Engineer: A phenylalanine on a target helix meets the antibody's CDR-H3 loop in the starting model. The target is a rhodanese-related sulfurtransferase from Hydrotalea, possibly one domain of it.

Its sequence is: MNFAERDFVSKRFISGQQPVQHYLKDFFRNGAIIIDIRPNDAYHQEHIKGTTNIPLEKLKLAIPALKQINRVYILVCETGASSSIAVNMLRNEGIEAYNGGCWKQISEIVLN

The starting Fv is: VH: QVQLQESGPGLVAPSQSLSITCTVSGFSLTIFIVNWVRQPPGKGLEWLGMINGNGVTRYNSALKSRLSISKDNSKSQVFLKMNSLHTDDTARYYCARQFPSTLDYWGQGTTVTVSS VL: DIVLTQSPASLSASVGETVTITCRASGNINNQLAWYQQKQGKSPQLLVYYASRLEDGVPSRFSGSGSGTQYSLKINSLQPDDFGSYYCQHKGNEITFGGGTKLEIK

Predicted complex (target, then binder):
Amino acid sequence: MNFAERDFVSKRFISGQQPVQHYLKDFFRNGAIIIDIRPNDAYHQEHIKGTTNIPLEKLKLAIPALKQINRVYILVCETGASSSIAVNMLRNEGIEAYNGGCWKQISEIVLN
Amino acid sequence: QVQLQESGPGLVAPSQSLSITCTVSGFSLTIFIVNWVRQPPGKGLEWLGMINGNGVTRYNSALKSRLSISKDNSKSQVFLKMNSLHTDDTARYYCARQFPSTLDYWGQGTTVTVSS
Amino acid sequence: DIVLTQSPASLSASVGETVTITCRASGNINNQLAWYQQKQGKSPQLLVYYASRLEDGVPSRFSGSGSGTQYSLKINSLQPDDFGSYYCQHKGNEITFGGGTKLEIK
């Protein structure tokens, strides 16, 4: 009862064939930190509360701190294109990171 | 649905090498990290190492000189190699998917016995 | 890297009792701690992630708590199916497991 029931309920929402955004809610529930890589002035004008701003050009300098914080990171930007670059940069350093796409929509994806 | 399955040699002589294959399905090796964990008979869990989506590896520092992890994304396979086997390397060997900082899916494991 | 010290190493309890297993980290792990159950002859199964969040399908009689360096797994109203070994886990540069707690039901 318990083993089969747990596998059925807990596993049906996670598939390797789905786009990354189908996993973002689970990453956030596991304590992932959302990094907005837009320029400081764009972030200051409007952003989602609870995110951290590290502009793409400063991200490499932040890597030692991100390693020490030891979290999973979800990267967002205006469209998701620059976030893809940032994700590769972090993953090549062994930091677990995922592309969160457009910053405007991330809270709806991770919160419901 | 997510599955992992280990395949290994069963019995191996000391000083030889161990090779185990983890075949995965239901998720992409270009996205998810796969870990190797072993458990000697009657003992606890010991992490061996991992490989991430980009091919970056990490190893248990105590065993690093003897371990190699690689993968073939197109075959959905992850490989563990351990050199210079001792009888203390007798264990059940697991592969497990990391998601994101926990191991949410495990294979059934394969028992490797190191004996003359 | 982080060392996890689990206690007790073994524990006997009766069906219906409440038990608590502890895991102490050698440094602050910021709730990045998981708990696993391993029934004899089976692979480990994830119970709790991020210190206090239940994996889907895990009965609510299991609960995780703690912060900083001190963490606990509580099992309310023990059932016969709860016997086995329990492990805590943290991920830093390496994945670290606690030494395990063997839970035996009287």

Analyst: That residue is target Phe27, numbering sequentially along each chain. All structures and outcomes here are computed predictions, not measurements. Each design is compared with the reference, the best so far.

Engineer: Heavy-chain Val56 rests against target Asn92. Should I worry about Val56Glu?

Analyst: Yes, predicted binding is far worse. The complex cannot be placed reliably. A charged side chain probably suits this close contact poorly, especially near target Glu93.

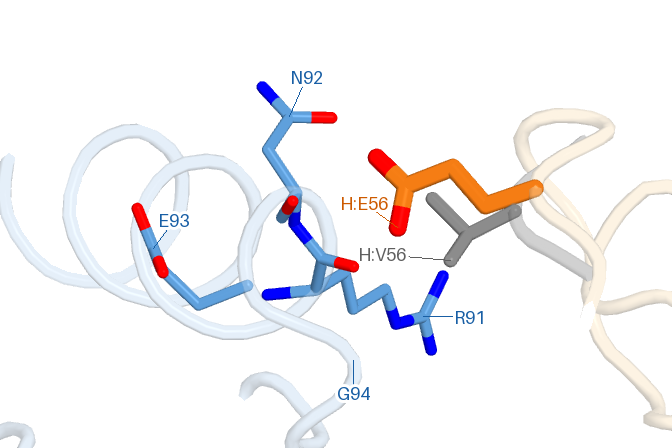
Heavy-chain Val56Glu is overlaid on the earlier pose near target Asn92 and Glu93, with the old side chain gray, the new orange and the target blue. Here and below, any dashes link polar atoms that lie close in one sampled model; the description keeps to bonds found in a majority of the models.

Engineer: Heavy-chain Phe99 lies against target Tyr23, Asp26 and Phe27. Would Phe99Trp hurt the grip?

Analyst: Yes, it is expected to weaken greatly. No dependable pose emerges, perhaps because the double ring is too bulky here.

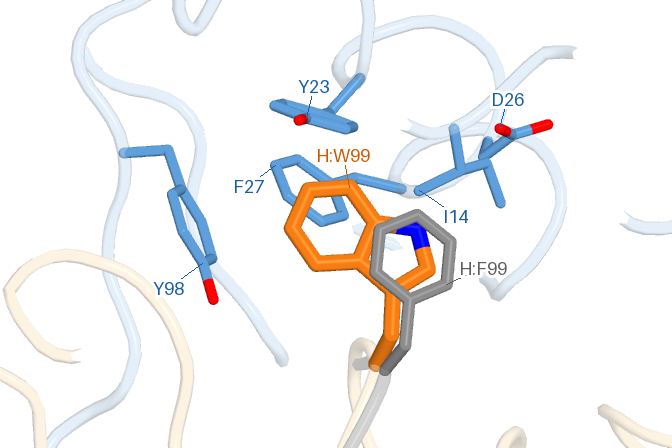
Heavy-chain Phe99Trp is overlaid on the earlier pose beside target Tyr23, Asp26 and Phe27.

Engineer: Light-chain Tyr49, in the framework, touches target Asn30. How does Tyr49Glu fare?

Analyst: Worse, by prediction. Its placement is uncertain, but glutamate likely cannot replace the ring's broad contact surface.

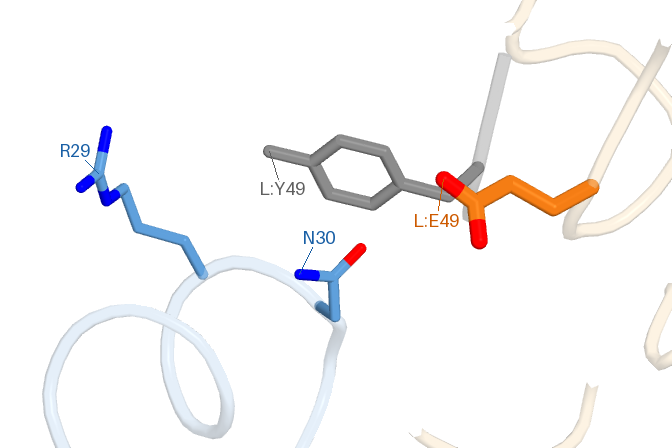
Light-chain Tyr49Glu is shown with target Arg29 and Asn30.

Engineer: Heavy-chain Pro100 contacts target Phe27, Asn30 and Val72, while heavy-chain Thr102 grazes Asn30. Does Pro100Lys+Thr102Tyr weaken the interaction?

Analyst: Yes, in the model. The pose moves, Lys100 loses target Val72, and Tyr102 finds no lasting partner. Light-chain Gln32 gains target Asn70, but light-chain Tyr50 and Arg53 lose contacts. Lysine may suit this largely nonpolar patch poorly, though neither substitution is isolated.

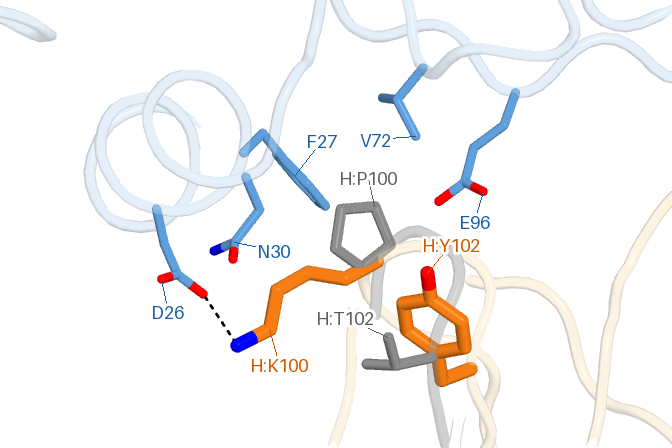
Heavy-chain Pro100Lys+Thr102Tyr is shown with target Phe27, Asn30 and Val72.

Engineer: Back to heavy-chain Phe99, against target Tyr23, Asp26 and Phe27. Is Phe99Tyr worse at binding?

Analyst: No, it is predicted to be better and becomes the reference. As the pose adjusts, tyrosine keeps those contacts, reaches target Lys11 and hydrogen-bonds to Asp26. Unlike tryptophan, it apparently preserves the ring's fit while giving the carboxylate a well-placed donor.

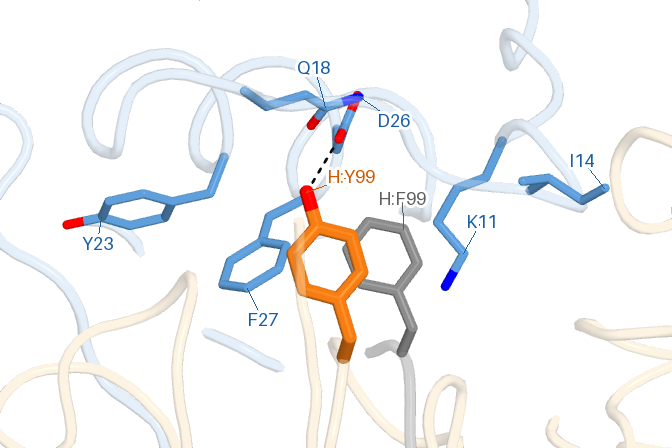
Heavy-chain Phe99Tyr is shown with target Lys11, Tyr23, Asp26 and Phe27.

Engineer: Heavy-chain Arg58 hydrogen-bonds to the backbone of target Glu93, near the like-charged target Lys67. Might Arg58Lys wreck binding?

Analyst: No, predicted binding hardly changes, so the reference stays. Lysine bonds to the backbone of target Gly94 instead, plausibly an even trade.

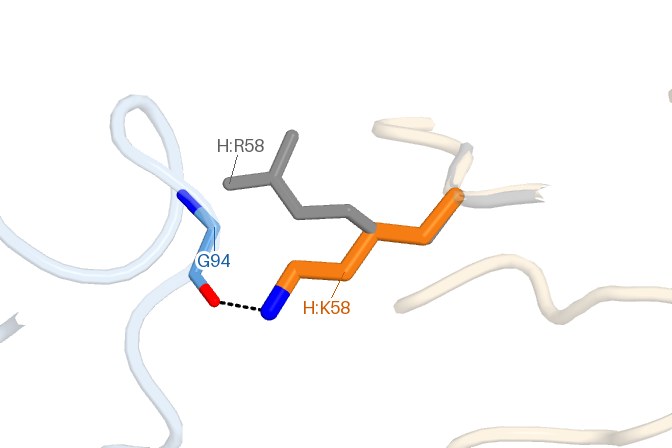
Heavy-chain Arg58Lys is shown by target Gly94, with the old binder overlaid on the new pose.

Engineer: Heavy-chain Asn52 hydrogen-bonds to the backbone of target Arg91, and heavy-chain Tyr99 to Asp26 amid its ring contacts. Would Asn52Gln+Tyr99Phe hurt the grip?

Analyst: Yes, severely, according to the prediction. There is no trustworthy pose. Phe99 gives up the helpful hydroxyl, and the longer Gln52 may misplace its amide, but their shares are unknown.

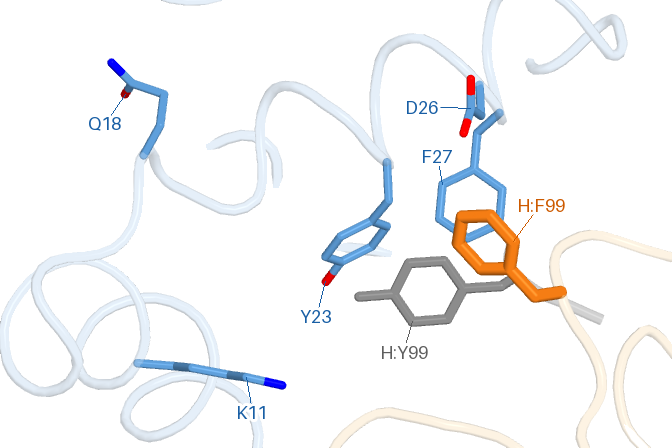
Heavy-chain Tyr99Phe is shown with target Tyr23, Asp26 and Phe27.

Engineer: Heavy-chain Pro100 sits against target Phe27, Asn30 and Val72. How does Pro100Phe compare?

Analyst: It fares better in the model and is carried forward. The pose shifts, and the ring keeps those partners while adding target Ala32. A larger hydrophobic side chain probably fills this patch more completely.

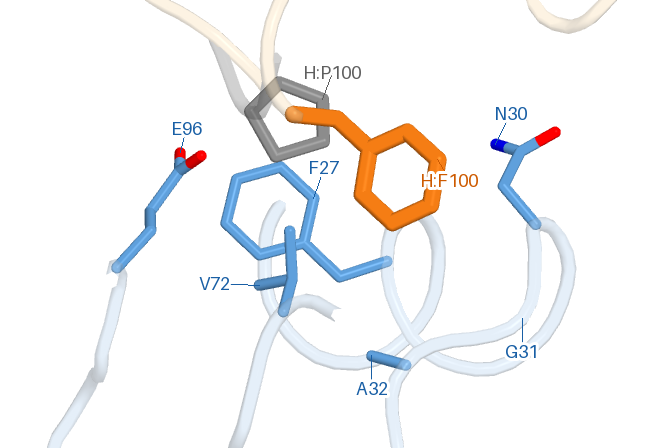
Heavy-chain Pro100Phe is shown with target Phe27, Asn30, Ala32 and Val72, with the old binder overlaid on the new pose.

Engineer: Heavy-chain Gly26 has no consistent target contact, and light-chain Gly92 only brushes target Asn70. Does Gly26Leu+Gly92Ser weaken the interaction?

Analyst: No, the predicted interaction tightens, and both enter the reference. Neither residue gains a contact, so their local chemistry does not explain it. The pose shifts, with light-chain Tyr49 now hydrogen-bonding to target Asn30 and the contacts around target Arg91 rearranging. Replacing flexible glycines may alter loop shape, but neither can take the credit alone.

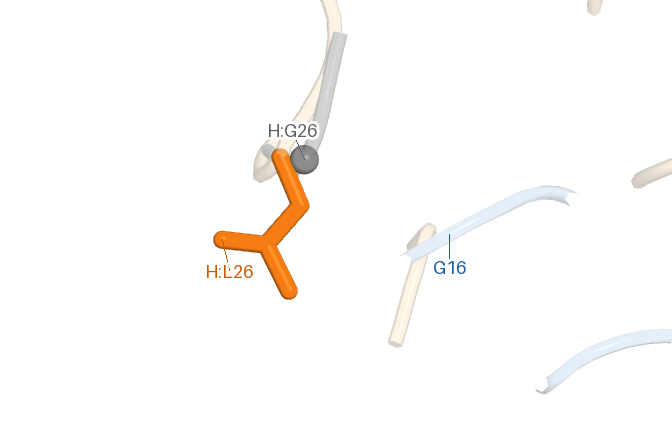
Heavy-chain Gly26Leu is shown near target Gly16, with the old binder overlaid on the new pose.

Engineer: Heavy-chain Ile33 now skims target Glu96, and heavy-chain Arg58 bonds to the backbone of target Asn92. Is Ile33Phe+Arg58Lys worse?

Analyst: Yes, far worse by prediction. Phe33 presses against Glu96, while Lys58 touches target Gly94 without a hydrogen bond. Light-chain Lys91 also loses its bond to that glycine. Since Arg58Lys was neutral earlier, crowding by Phe33 is a suspect, though the reference has since changed.

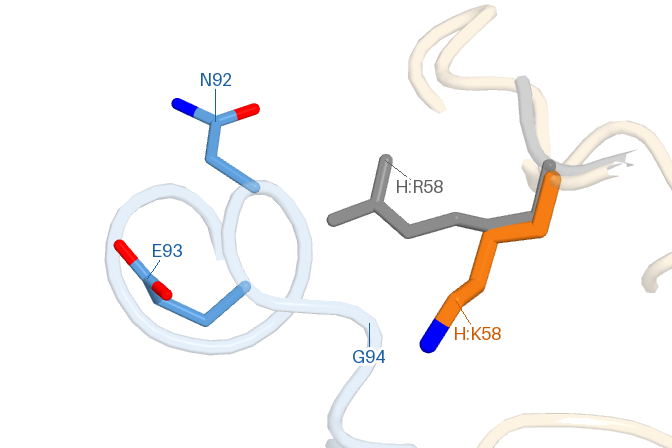
Heavy-chain Arg58Lys is shown with target Asn92, Glu93 and Gly94.

Engineer: Heavy-chain Val56 still meets target Asn92. Should I worry about Val56Glu in this reference?

Analyst: Yes, predicted binding again falls sharply. The pose is unresolved, suggesting the gains elsewhere cannot offset a carboxylate here.

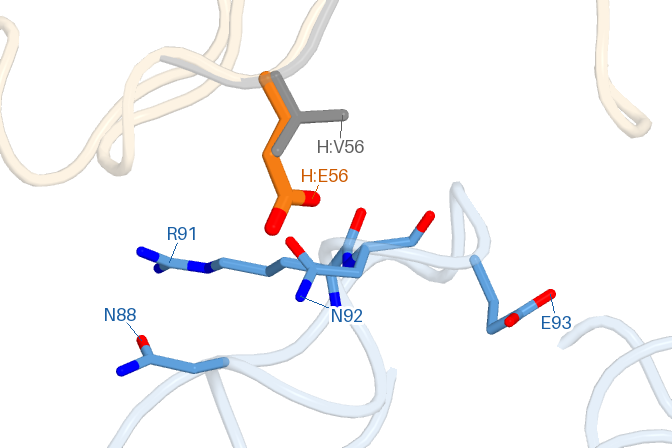
Heavy-chain Val56Glu is overlaid on the earlier pose near target Arg91, Asn92 and Glu93.

Engineer: Heavy-chain Ser101 hydrogen-bonds to target Glu96 through both backbone and side chain, while heavy-chain Ile33 skims it. Would Ile33Phe+Ser101Gly hurt the grip?

Analyst: Yes, it is expected to weaken greatly. Phe33 contacts Glu96, Gly101 keeps only the backbone bond, and the shifted pose loses contacts with target Arg91 and Asn30. Removing a donor while adding nonpolar bulk probably leaves the carboxylate poorly satisfied.

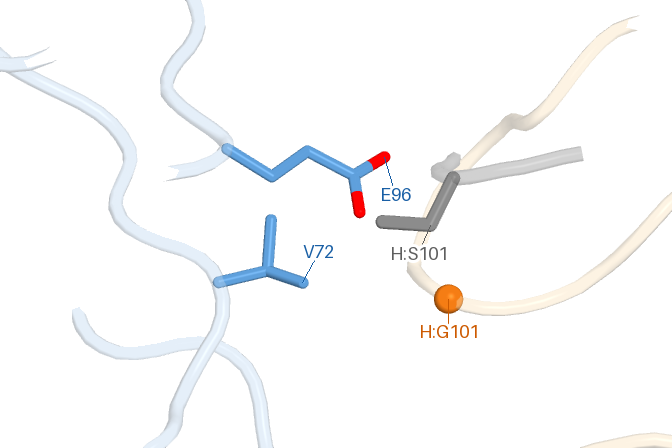
Heavy-chain Ser101Gly is shown with target Val72 and Glu96.

Engineer: How does heavy-chain Ser101Gly fare alone, given the serine's bonds to target Glu96?

Analyst: Worse in the model, though less so than the pair. The pose moves, and glycine makes only glancing contact with Glu96. The serine seems to anchor the loop, and Phe33 likely added its own penalty in the pair.

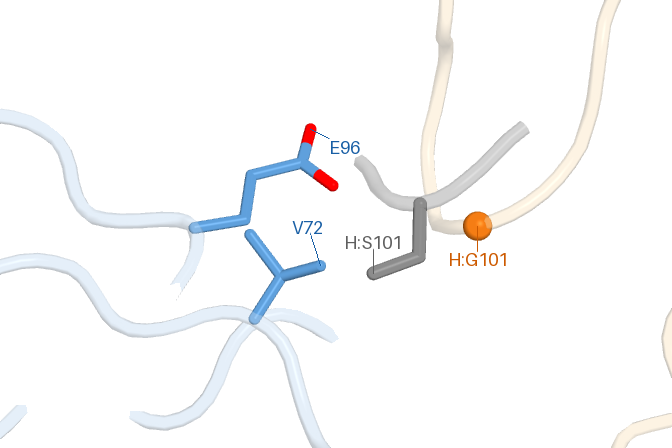
Heavy-chain Ser101Gly is shown beside target Glu96 and Val72.

Engineer: Heavy-chain Val56 touches target Asn92, whose backbone bonds to heavy-chain Arg58. Does Val56Glu+Arg58Lys weaken the interaction?

Analyst: Yes, the predicted loss is large. No credible pose appears. Val56Glu alone does similar damage, so it probably accounts for this.

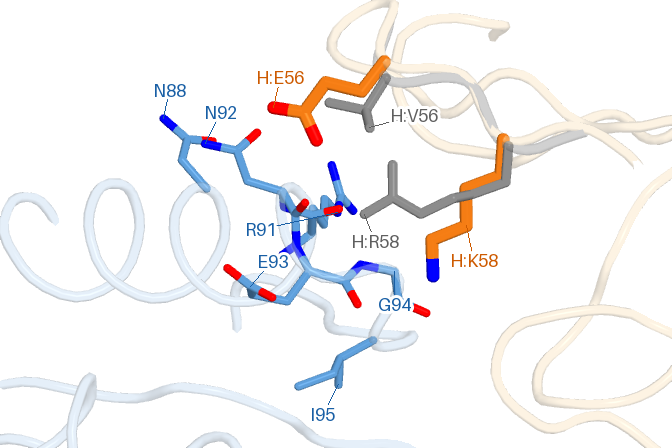
Heavy-chain Val56Glu+Arg58Lys is overlaid on the earlier pose near target Asn92, Glu93 and Gly94.

Engineer: Heavy-chain Phe32 contacts target Tyr23, and heavy-chain Asn52 lies against target Arg91, bonding to its backbone. Is Phe32Leu+Asn52Phe worse?

Analyst: No, it is predicted to be better and becomes the reference. Leu32 keeps Tyr23, while Phe52 trades the hydrogen bond for contact with target Ile95 alongside Arg91. In the shifted pose, heavy-chain Asn54 and Val56 also meet Arg91. A ring plausibly suits isoleucine and arginine's long hydrocarbon stem, but neither substitution is isolated.

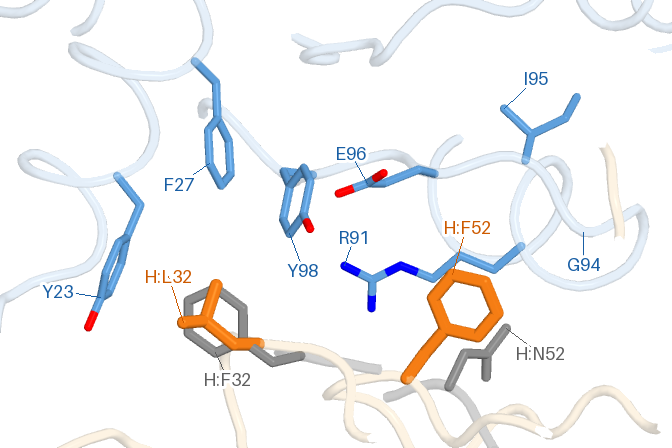
Heavy-chain Phe32Leu+Asn52Phe is shown with target Tyr23, Arg91 and Ile95.

Engineer: Heavy-chain Phe52 rests on target Arg91 and Ile95, and heavy-chain Phe100 on Phe27, Asn30, Gly31, Ala32 and Val72. Might Phe52Tyr+Phe100Tyr wreck binding?

Analyst: Yes, binding is predicted to worsen greatly. The pose cannot be pinned down. Either hydroxyl could be crowded or buried without a partner, whereas heavy-chain Tyr99 has target Asp26 to bond with.

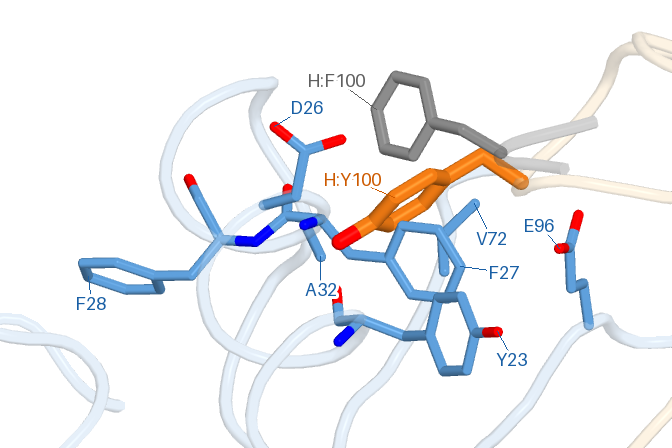
Heavy-chain Phe100Tyr is overlaid on the earlier pose near target Phe27, Ala32 and Val72.

Engineer: Light-chain Gln32 hydrogen-bonds to the backbones of target Ile69 and Asn70, and to the Asn70 side chain. Would Gln32Tyr hurt the grip?

Analyst: Yes, badly, in the model. Tyrosine bonds instead to the backbones of target Gly31 and Val72 and leans against Arg71 and Val72, while light-chain Tyr49 loses its bond to target Asn30. The new contacts apparently cannot replace an amide that both donates and accepts hydrogen bonds.

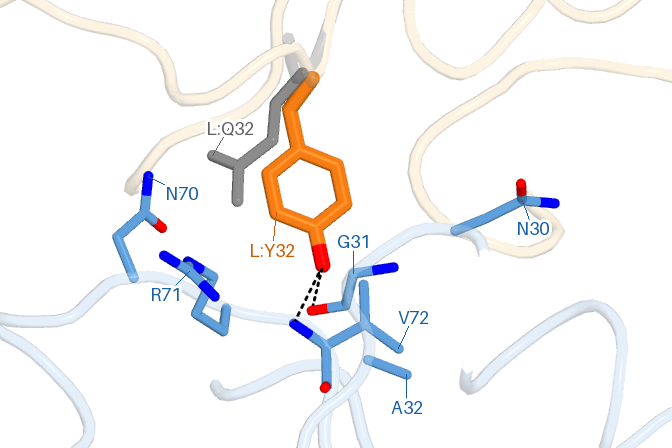
Light-chain Gln32Tyr is shown with target Gly31, Asn70, Arg71 and Val72, with the old binder overlaid on the new pose.

Engineer: Heavy-chain Val56 touches target Arg91 and Asn92, and heavy-chain Arg58 touches target Gly94 and bonds to the Asn92 backbone. How does Val56Gln+Arg58Thr fare?

Analyst: Far worse, by prediction. There is no reliable pose to inspect. Glutamine is uncharged, so length or polarity may also matter at position 56, but threonine's short reach could equally be responsible.

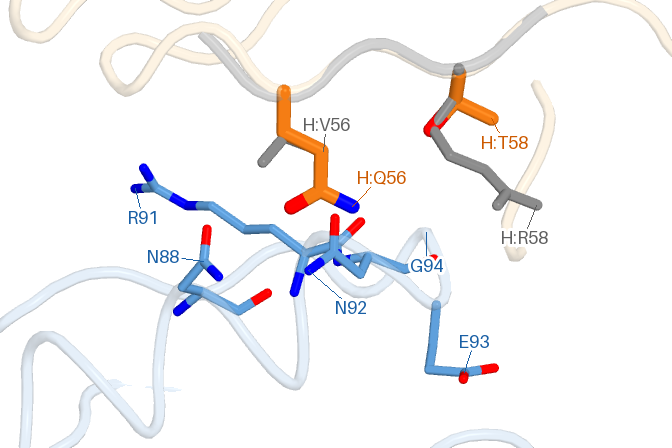
Heavy-chain Val56Gln+Arg58Thr is overlaid on the earlier pose near target Arg91, Asn92 and Gly94.

Engineer: Which design is best overall?

Analyst: The one with heavy-chain Gly26Leu+Phe32Leu+Asn52Phe+Phe99Tyr+Pro100Phe and light-chain Gly92Ser. It is predicted to bind far better than the start, with a confidently modelled interface in which the Leu26 backbone now bonds to that of target Gln17.

Its sequence is: VH: QVQLQESGPGLVAPSQSLSITCTVSLFSLTILIVNWVRQPPGKGLEWLGMIFGNGVTRYNSALKSRLSISKDNSKSQVFLKMNSLHTDDTARYYCARQYFSTLDYWGQGTTVTVSS VL: DIVLTQSPASLSASVGETVTITCRASGNINNQLAWYQQKQGKSPQLLVYYASRLEDGVPSRFSGSGSGTQYSLKINSLQPDDFGSYYCQHKSNEITFGGGTKLEIK

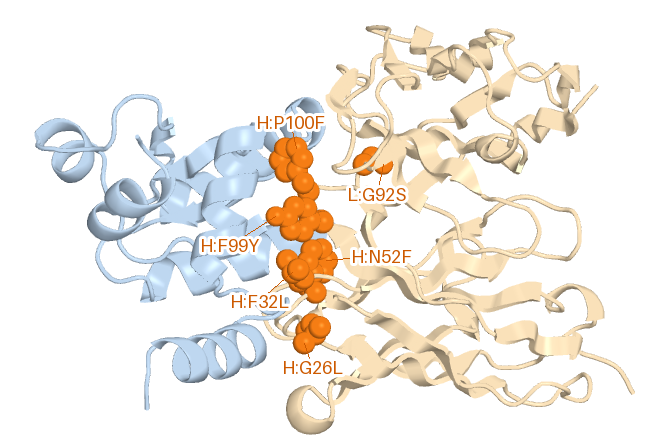
The final complex shows the target in pale blue and the binder in pale orange, with side chains that differ from the start as orange spheres.

Engineer: What does this target want from a binder?

Analyst: The predictions favor hydrophobic rings beside well-placed hydrogen bonds. In CDR-H3, that means tyrosine at heavy-chain 99 for target Tyr23, Asp26 and Phe27, phenylalanine at 100 for the patch around target Ala32 and Val72, and serine at 101 for target Glu96.

Along target Arg91 to Ile95, they favor compact valine at heavy-chain 56, a long basic residue at 58, and phenylalanine at 52, seen only together with heavy-chain Leu32. Light-chain Gln32 supplies an amide for target Asn70, and light-chain Tyr49 a ring and hydroxyl for target Asn30.

They disfavor glutamate at heavy-chain 56 or light-chain 49, tryptophan at heavy-chain 99, glycine at heavy-chain 101 and tyrosine at light-chain 32. On the weaker evidence of paired substitutions, they also argue against phenylalanine at heavy-chain 33, lysine at 100, and tyrosines at 52 and 100 together.